The target was a transposase from Bacillus, with this sequence: MKNHTRNSKGQLLQTNKKWSHLKQKQSETVSNWLREAYIEKIKVHNRRVKPREHEDVLEKVMSKIYDREIWIPDYEVEKYYKGKINKWYNKHISLEEKNDKKEQI

The starting design was an antibody Fv, numbered sequentially along each chain: VH: QVHLQQSGAELLRPGTSVKMSCKASGYTPSNLQIGWTKQRPGHGLEWIGDIVFLSGLVNYNEKFKGKATLTADKSSSTAYMQFSSLTSEDSAIYYCARLRLFPRGSIVMAYWGQGTSVTVSS VL: DIILTQDELSNPVTSGESVSISCRSSKSLLNDEGVNRLNWFLQRPGQSPQLLIYLASERFSGVSDRFSGSGSGTDFTLEISRVKAEDVGVYYCQQSLDEQYTFGGGTKLEIK

Folding the sequences together gives this model.
Amino acid sequence: MKNHTRNSKGQLLQTNKKWSHLKQKQSETVSNWLREAYIEKIKVHNRRVKPREHEDVLEKVMSKIYDREIWIPDYEVEKYYKGKINKWYNKHISLEEKNDKKEQI
Amino acid sequence: QVHLQQSGAELLRPGTSVKMSCKASGYTPSNLQIGWTKQRPGHGLEWIGDIVFLSGLVNYNEKFKGKATLTADKSSSTAYMQFSSLTSEDSAIYYCARLRLFPRGSIVMAYWGQGTSVTVSS
Amino acid sequence: DIILTQDELSNPVTSGESVSISCRSSKSLLNDEGVNRLNWFLQRPGQSPQLLIYLASERFSGVSDRFSGSGSGTDFTLEISRVKAEDVGVYYCQQSLDEQYTFGGGTKLEIK
Repeated sequence: MKNHTRNSKGQLLQTNKKWSHLKQKQSETVSNWLREAYIEKIKVHNRRVKPREHEDVLEKVMSKIYDREIWIPDYEVEKYYKGKINKWYNKHISLEEKNDKKEQI
Repeated sequence: QVHLQQSGAELLRPGTSVKMSCKASGYTPSNLQIGWTKQRPGHGLEWIGDIVFLSGLVNYNEKFKGKATLTADKSSSTAYMQFSSLTSEDSAIYYCARLRLFPRGSIVMAYWGQGTSVTVSS
Repeated sequence: DIILTQDELSNPVTSGESVSISCRSSKSLLNDEGVNRLNWFLQRPGQSPQLLIYLASERFSGVSDRFSGSGSGTDFTLEISRVKAEDVGVYYCQQSLDEQYTFGGGTKLEIK
């Protein structure tokens, strides 16, 4: 009868839902949460993010996913995140380089 | 280009402490990070540690833990390094440098201050 | 600690010639992403160090293309073509593989 079950942390116990099955507003919201949390880690440490810090980002965002009752497995969120972090890192570095060049007047 | 201005030369006695400063001027990025190095004649360059202004997190060279204390004041864009229990081996030029994050996770001391000369004499 | 060894240059270099400066590491500086964590600095007499090369081969902004870095793993080279008087000073390699950064002992460049 029930198609979805969550554990005490809100994680889906049984689902085949993919990232591509999220509504556009949901995927954009989760993507922004991931990007903001990732960039915050870079700013706090001023280095590339280490494995434990990736886990912190994912845990924080999964908590928000649970609170909003967004139906997506944690491994799909992790897969999306890992596929994006290099682009987010490079964009952050490019913005910092642009700012440094403006100070060379 | 970020300019780093260090505090003036110090002449000190053994057993005392010193606190030197490094002020960043010009456009300062939100994630400012300042590192410190020691240069003694005949000993080359030795990294001491660095501090991230936003978080206050410090990464120390293990050799300098308990000897050096790094702090930062975000409002004035100034980093400080304090050395305790001075000996003649602490006589050196101390440089601050802004660490910059580059592609592929490279962190490099890209811009250097002019140095602070410390002389410890009995 | 990762030890970086730099050899001395035997003799002063003739202006306009090329010179190679070596840096050898006690441990591979190639990380698990295939990137060499080795930097080069120049310290001119009476001046602060300045960054020349990062990631073994990337020139820092404003550095002359006469400076070229190469090498991988444990063996690295800084090449200086058409050596000029302004190139006089001490060249340091520095590793950033882990958070415990170390410098080489330096290589002094003099022009006869």

Every structure and outcome described here reflects a computed picture of the interface, and none was measured in a laboratory.

The first design combined heavy-chain p.Ser55Ala + p.Phe102Asp + light-chain p.Ser61His, and predicted binding was reduced relative to the starting baseline. Heavy-chain Ser55 had rested against target Val44 and hydrogen-bonded to its backbone, while the backbone of Phe102 had bonded to target Tyr89. Light-chain Ser61 had only grazed target Gln104. The variant could not be placed reliably. Losing a hydroxyl or exchanging an aromatic ring for a charge may have mattered, but the swaps could not be judged separately.

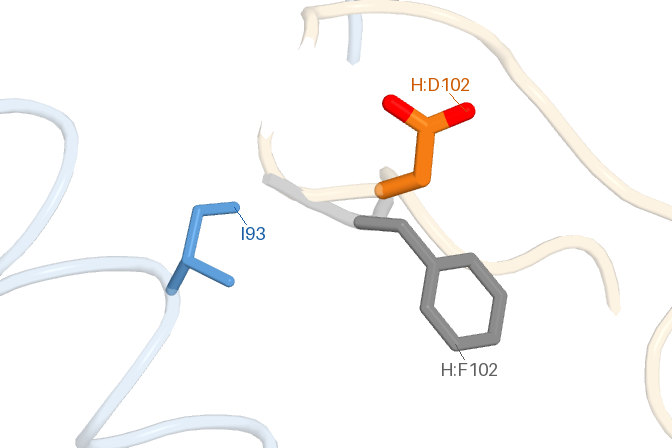
Heavy-chain p.Phe102Asp is shown near target Ile93, with the old side chain gray, the new one orange and the target blue. The close-ups each come from a single predicted structure, whose polar contacts are dashed; the discussion ignores those that don't recur across predictions.

Heavy-chain p.Arg100Glu reduced predicted binding. In CDR-H3, the arginine had lain against target Glu97 and formed a salt bridge with target Asp100. No dependable complex emerged with glutamate, probably because it brought a negative charge to an already acidic stretch of helix.

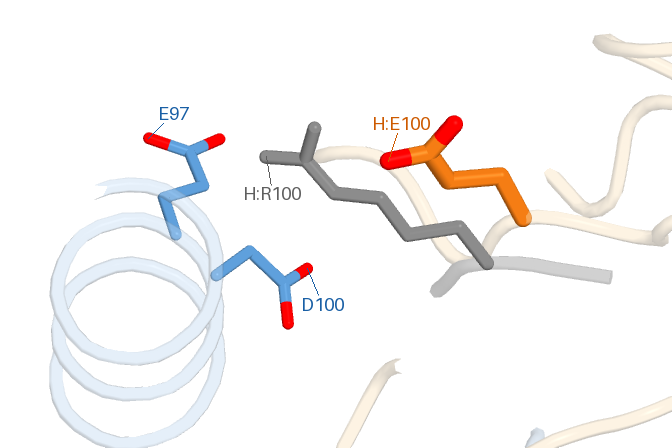
Heavy-chain p.Arg100Glu is shown with target Glu97 and Asp100.

With heavy-chain p.Tyr27Arg + p.Pro29Ala + p.Ile107Leu, predicted binding was reduced. In CDR-H1, Tyr27 had touched target Asn99 and Glu103, making a backbone hydrogen bond to the latter, and Pro29 had brushed target Glu96. In CDR-H3, Ile107 had leaned on target Arg47. The new arrangement was uncertain, and the loss could not be assigned to any one swap.

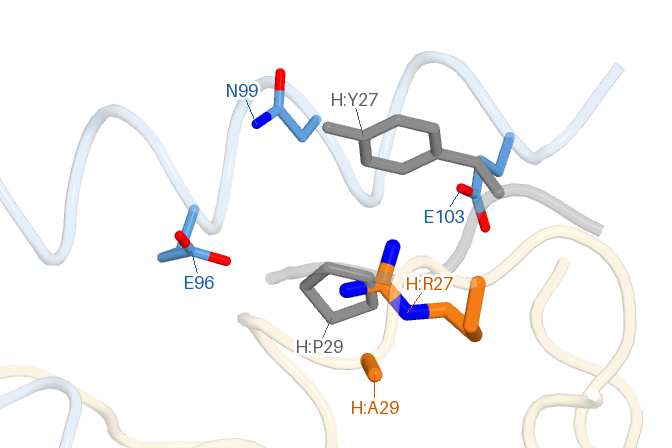
Heavy-chain p.Tyr27Arg + p.Pro29Ala are overlaid on the earlier design's pose, beside target Glu96, Asn99 and Glu103.

The heavy-chain swap p.Gly105Asn gave reduced predicted binding. This CDR-H3 glycine had hydrogen-bonded through its backbone to target Tyr89, whereas the variant had no well-defined position on the target. Glycine fits tight spaces and adopts backbone angles that other residues resist, and the loop may have relied on either property.

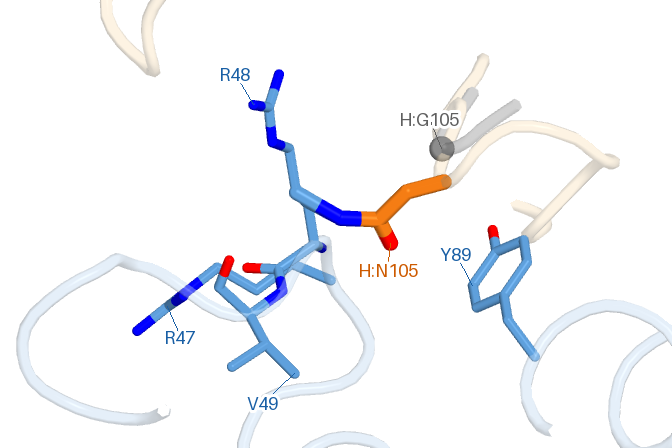
Heavy-chain p.Gly105Asn appears among target Arg47, Arg48, Val49 and Tyr89.

Heavy-chain p.Tyr27His left predicted binding essentially unchanged. Histidine kept the contact with target Glu103 but lost the backbone hydrogen bond to it, along with the contact with target Asn99. A smaller ring apparently sufficed in this part of CDR-H1. The starting design remained the baseline.

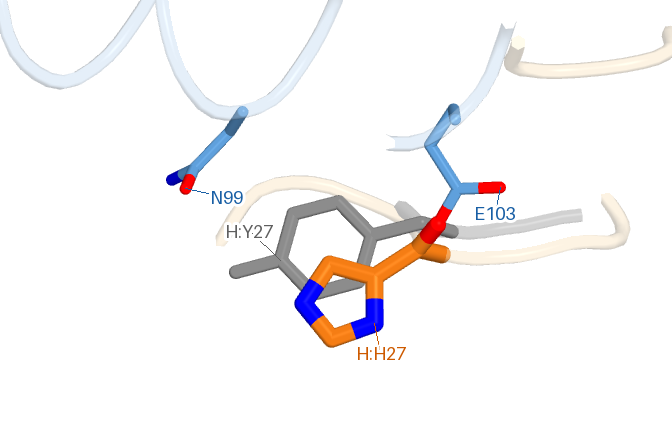
Heavy-chain p.Tyr27His is drawn with target Asn99 and Glu103.

When heavy-chain p.Ser106Ala was introduced, predicted binding improved, and this design became the baseline. Serine and alanine alike made only glancing contact with target Tyr89, so the visible differences lay elsewhere. Heavy-chain Leu54 settled against target Val44, and the backbone of heavy-chain Leu99 gained a hydrogen bond to target Asn46. Light-chain Arg37 also came near the similarly charged target Arg48. Removing the hydroxyl may have let CDR-H3 sit more favorably, outweighing that possible repulsion.

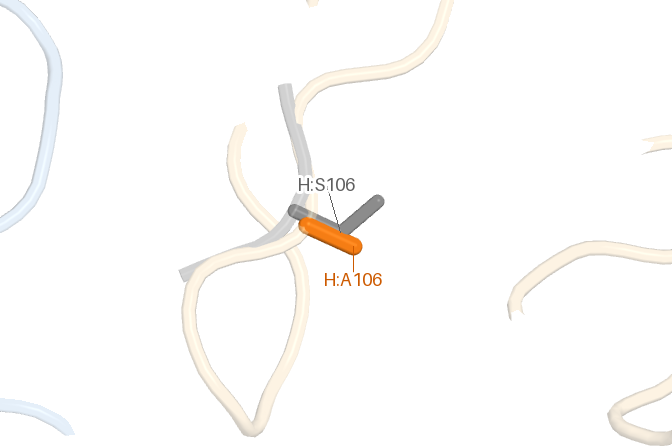
Heavy-chain p.Ser106Ala is shown with no target residue near enough to be drawn.

In the design carrying heavy-chain p.Ile107Phe, predicted binding was greatly reduced. Isoleucine had rested against target Arg47, whose long side chain offers some nonpolar surface despite its charged tip. With phenylalanine, the complex could not be modelled with confidence. Both residues are hydrophobic, which suggested that the size and rigidity of the ring were the problem.

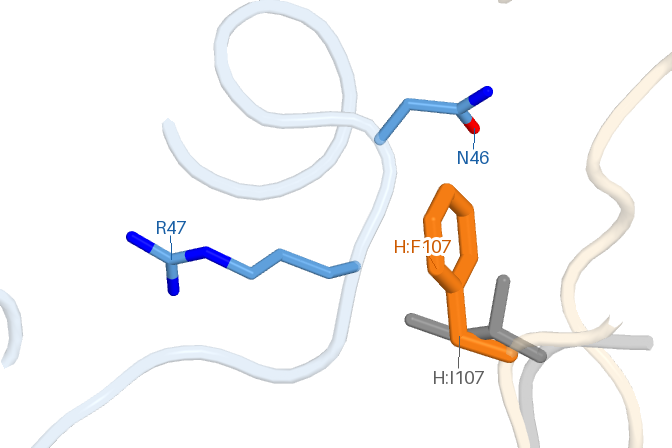
Heavy-chain p.Ile107Phe is shown beside target Asn46 and Arg47.

Heavy-chain p.Leu101Glu sharply reduced predicted binding. In the baseline, this CDR-H3 leucine had nestled against target Asn46 and Ile93, but no trustworthy placement was found for the variant. A carboxylate is costly to remove from water and is a poor partner for isoleucine, so the site probably required a nonpolar side chain.

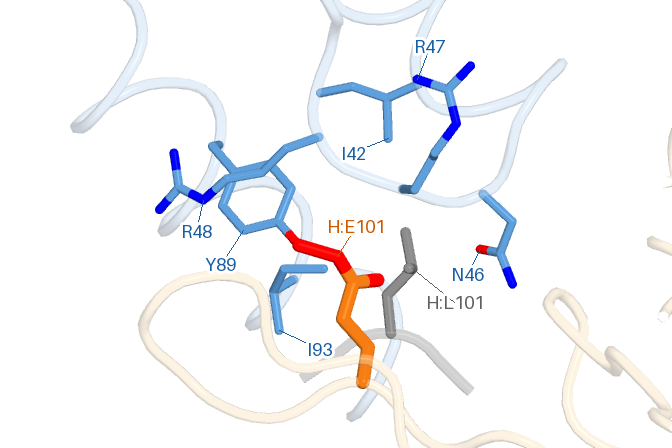
Heavy-chain p.Leu101Glu appears with target Ile42, Asn46, Arg47, Arg48, Tyr89 and Ile93.

After light-chain p.Glu33Asp, predicted binding was about the same. Aspartate preserved the salt bridge from CDR-L1 to target Arg48 despite being one methylene shorter. The pairing seemed to tolerate either acid, perhaps because arginine is flexible enough to adjust. The swap was not carried forward.

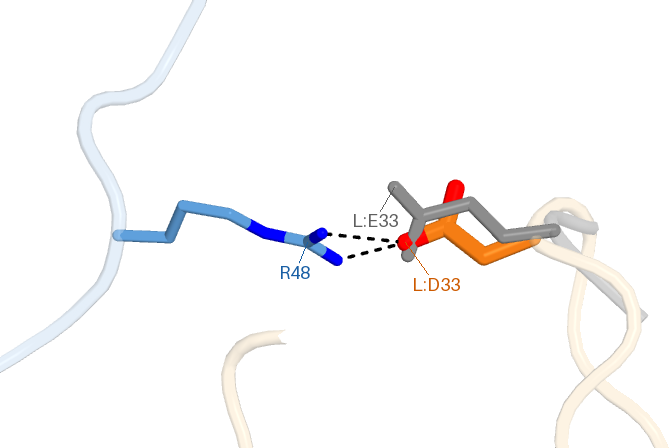
Light-chain p.Glu33Asp is drawn with target Arg48.

Light-chain p.Asn31Trp led to reduced predicted binding. The CDR-L1 asparagine had made no consistent contact, and tryptophan merely skimmed target Arg48. Meanwhile, heavy-chain Leu54 and Tyr111 lost their contacts with target Val44 and Asp100, respectively, and heavy-chain Leu99 lost its backbone hydrogen bond to target Asn46. The bulky ring may have shifted the antibody while contributing little itself.

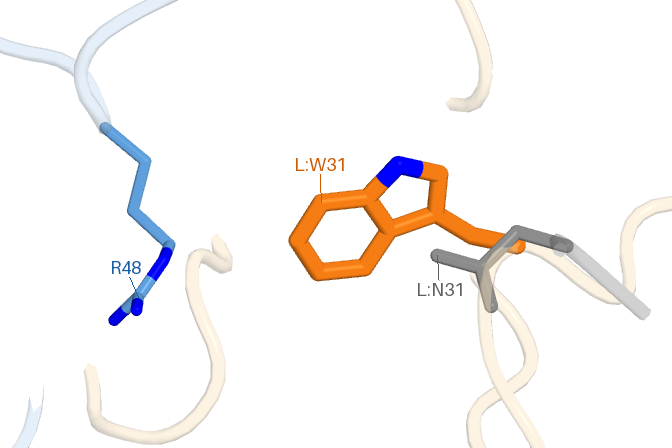
Light-chain p.Asn31Trp is shown near target Arg48.

Together, heavy-chain p.Ser30Pro + p.Pro103Arg + p.Ile107Val improved predicted binding. In CDR-H1, Pro30 lay against target Lys43, which serine had scarcely reached. In CDR-H3, Arg103 and Val107 maintained their predecessors' contacts with target Ile93 and Arg47, respectively. Elsewhere, heavy-chain Tyr27 gained contact with target Glu96, Val52 with target Val44, and Arg100 fitted more closely against target Asp100. Light-chain Arg37 no longer sat close to target Arg48. A snugger overall fit was a plausible explanation, although no single swap could take the credit. All three entered the baseline.

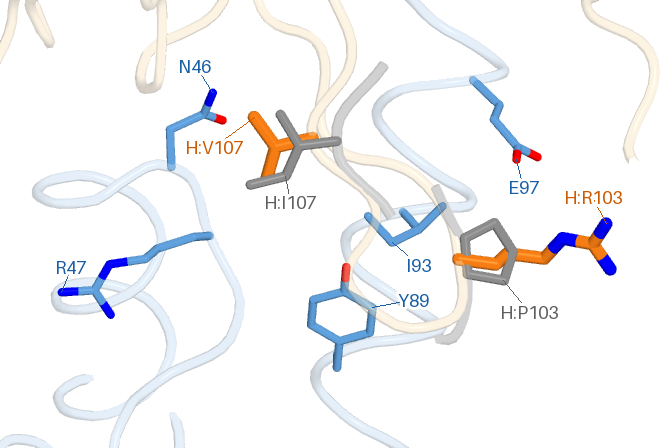
Heavy-chain p.Pro103Arg + p.Ile107Val are shown with target Asn46, Arg47, Tyr89, Ile93 and Glu97.

With heavy-chain p.Gly105Ala, predicted binding was greatly reduced. Alanine kept the backbone hydrogen bond to target Tyr89 and added contact with target Arg48. Heavy-chain Arg100 gained a salt bridge to target Glu97 but lost its close packing with target Asp100, which also lost a hydrogen bond from heavy-chain Tyr111. These mixed changes did not explain so large a decline. Taken with the asparagine result, the outcome suggested that the loop needed glycine's small size or backbone freedom.

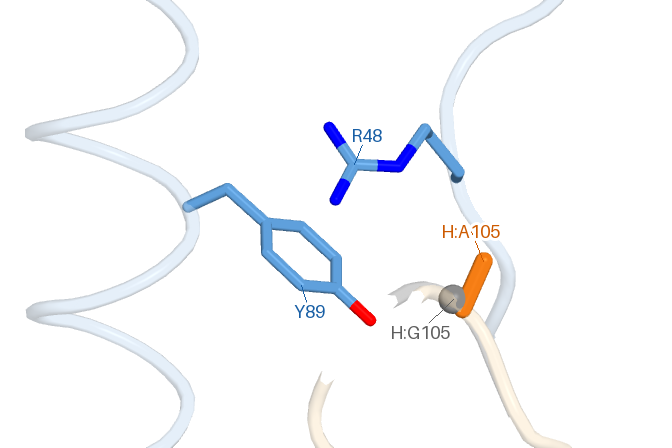
Heavy-chain p.Gly105Ala appears beside target Arg48 and Tyr89.

A design with heavy-chain p.Arg104Ile had virtually unchanged predicted binding. The CDR-H3 arginine had only brushed target Arg48 and Tyr89. Isoleucine made a backbone hydrogen bond to target Arg48, but light-chain Arg37 again approached that same positive residue. The effects may have offset each other, or this side chain may simply have mattered little. The baseline kept its arginine.

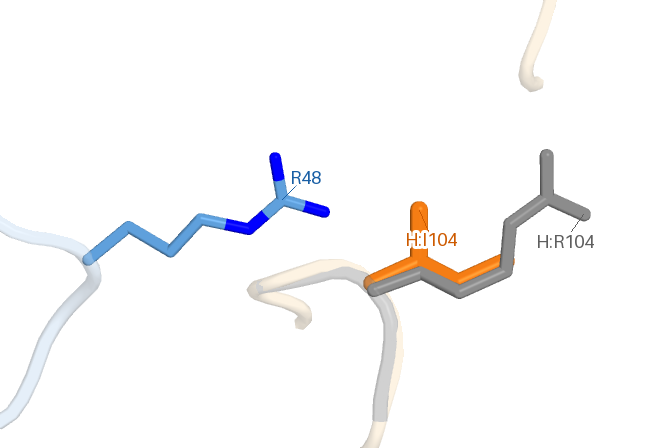
Heavy-chain p.Arg104Ile is drawn with target Arg48.

Heavy-chain p.Arg100Lys improved predicted binding and was adopted into the baseline. Arginine had touched target Glu97 and Asp100 but formed a salt bridge only with Asp100, whereas lysine bridged to both. Heavy-chain Asn31 also gained a hydrogen bond to target His92, while heavy-chain Tyr111 lost its bond to target Asp100. Alongside the glutamate result, this pointed to a preference for positive charge, with lysine's compact ammonium group perhaps fitting better between the acids.

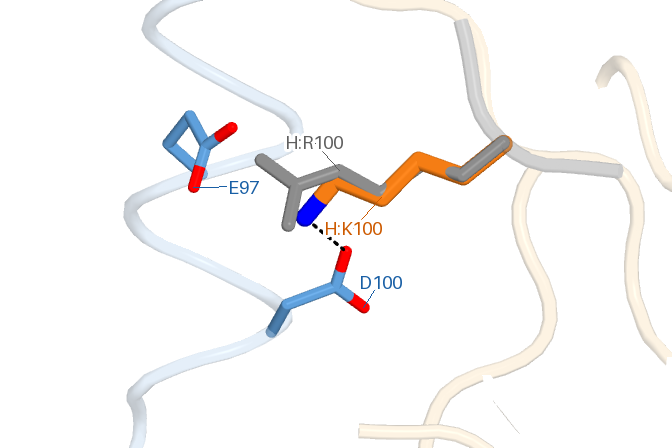
Heavy-chain p.Arg100Lys is shown with target Glu97 and Asp100.

For heavy-chain p.Val52Ile + p.Leu57Pro + p.Gly105Arg, predicted binding was severely reduced. In CDR-H2, Val52 had rested on target Val44, and Leu57 had lightly touched target Val44 and His45. Gly105 had supplied its backbone hydrogen bond to target Tyr89. The variant yielded no reliable complex. Earlier designs made the loss of glycine a likely contributor, but extra bulk or a backbone-restricting proline in CDR-H2 could also have played a part.

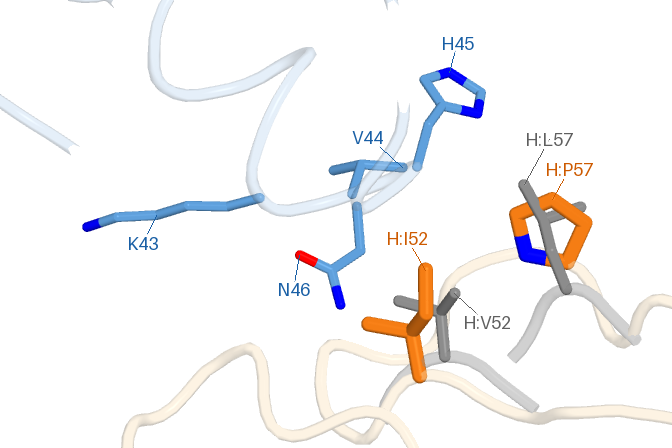
Heavy-chain p.Val52Ile + p.Leu57Pro appear with target Lys43, Val44, His45 and Asn46.

The best design overall carried heavy-chain p.Ser30Pro + p.Arg100Lys + p.Pro103Arg + p.Ser106Ala + p.Ile107Val. Its predicted binding was greatly improved over the start, and its interface was modelled with confidence.

Its sequence was: VH: QVHLQQSGAELLRPGTSVKMSCKASGYTPPNLQIGWTKQRPGHGLEWIGDIVFLSGLVNYNEKFKGKATLTADKSSSTAYMQFSSLTSEDSAIYYCARLKLFRRGAVVMAYWGQGTSVTVSS VL: DIILTQDELSNPVTSGESVSISCRSSKSLLNDEGVNRLNWFLQRPGQSPQLLIYLASERFSGVSDRFSGSGSGTDFTLEISRVKAEDVGVYYCQQSLDEQYTFGGGTKLEIK

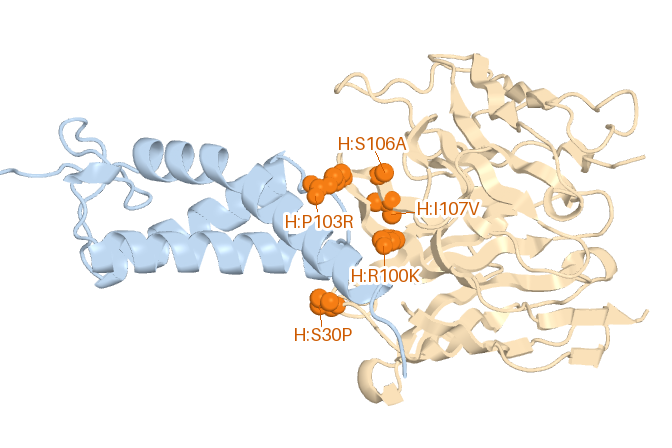
The whole final complex is shown with the target in pale blue, the binder in pale orange and the side chains that differ from the start as orange spheres.

Overall, the predictions favored a binder that complemented the target's oppositely charged patches. The acidic helix bearing target Glu96, Glu97 and Asp100 was met by heavy-chain Arg98 and Lys100, with lysine preferred to arginine at position 100. The basic loop bearing target Arg47, Arg48 and Lys50 was met by light-chain Glu33 and Glu99, and aspartate served about as well at position 33.

The rest of the modelled interface rested largely on close packing and hydrogen bonds from the heavy chain. The predictions favored nonpolar Leu101 against target Asn46, Arg47, Tyr89 and Ile93, a modest branched residue at position 107 against target Arg47, glycine at 105 and alanine at 106. Heavy-chain Pro30, Val52, Leu54 and Ser55 covered target Lys43 and Val44, while Asn31, Gln33 and the Leu99 backbone hydrogen-bonded to target Asn46, although none of these was tested alone. Heavy-chain positions 27 and 104 allowed some variation. The predictions disfavored acidic residues at heavy-chain positions 100 and 101, bulky rings at heavy-chain 107 or light-chain 31, and every replacement tried for heavy-chain Gly105.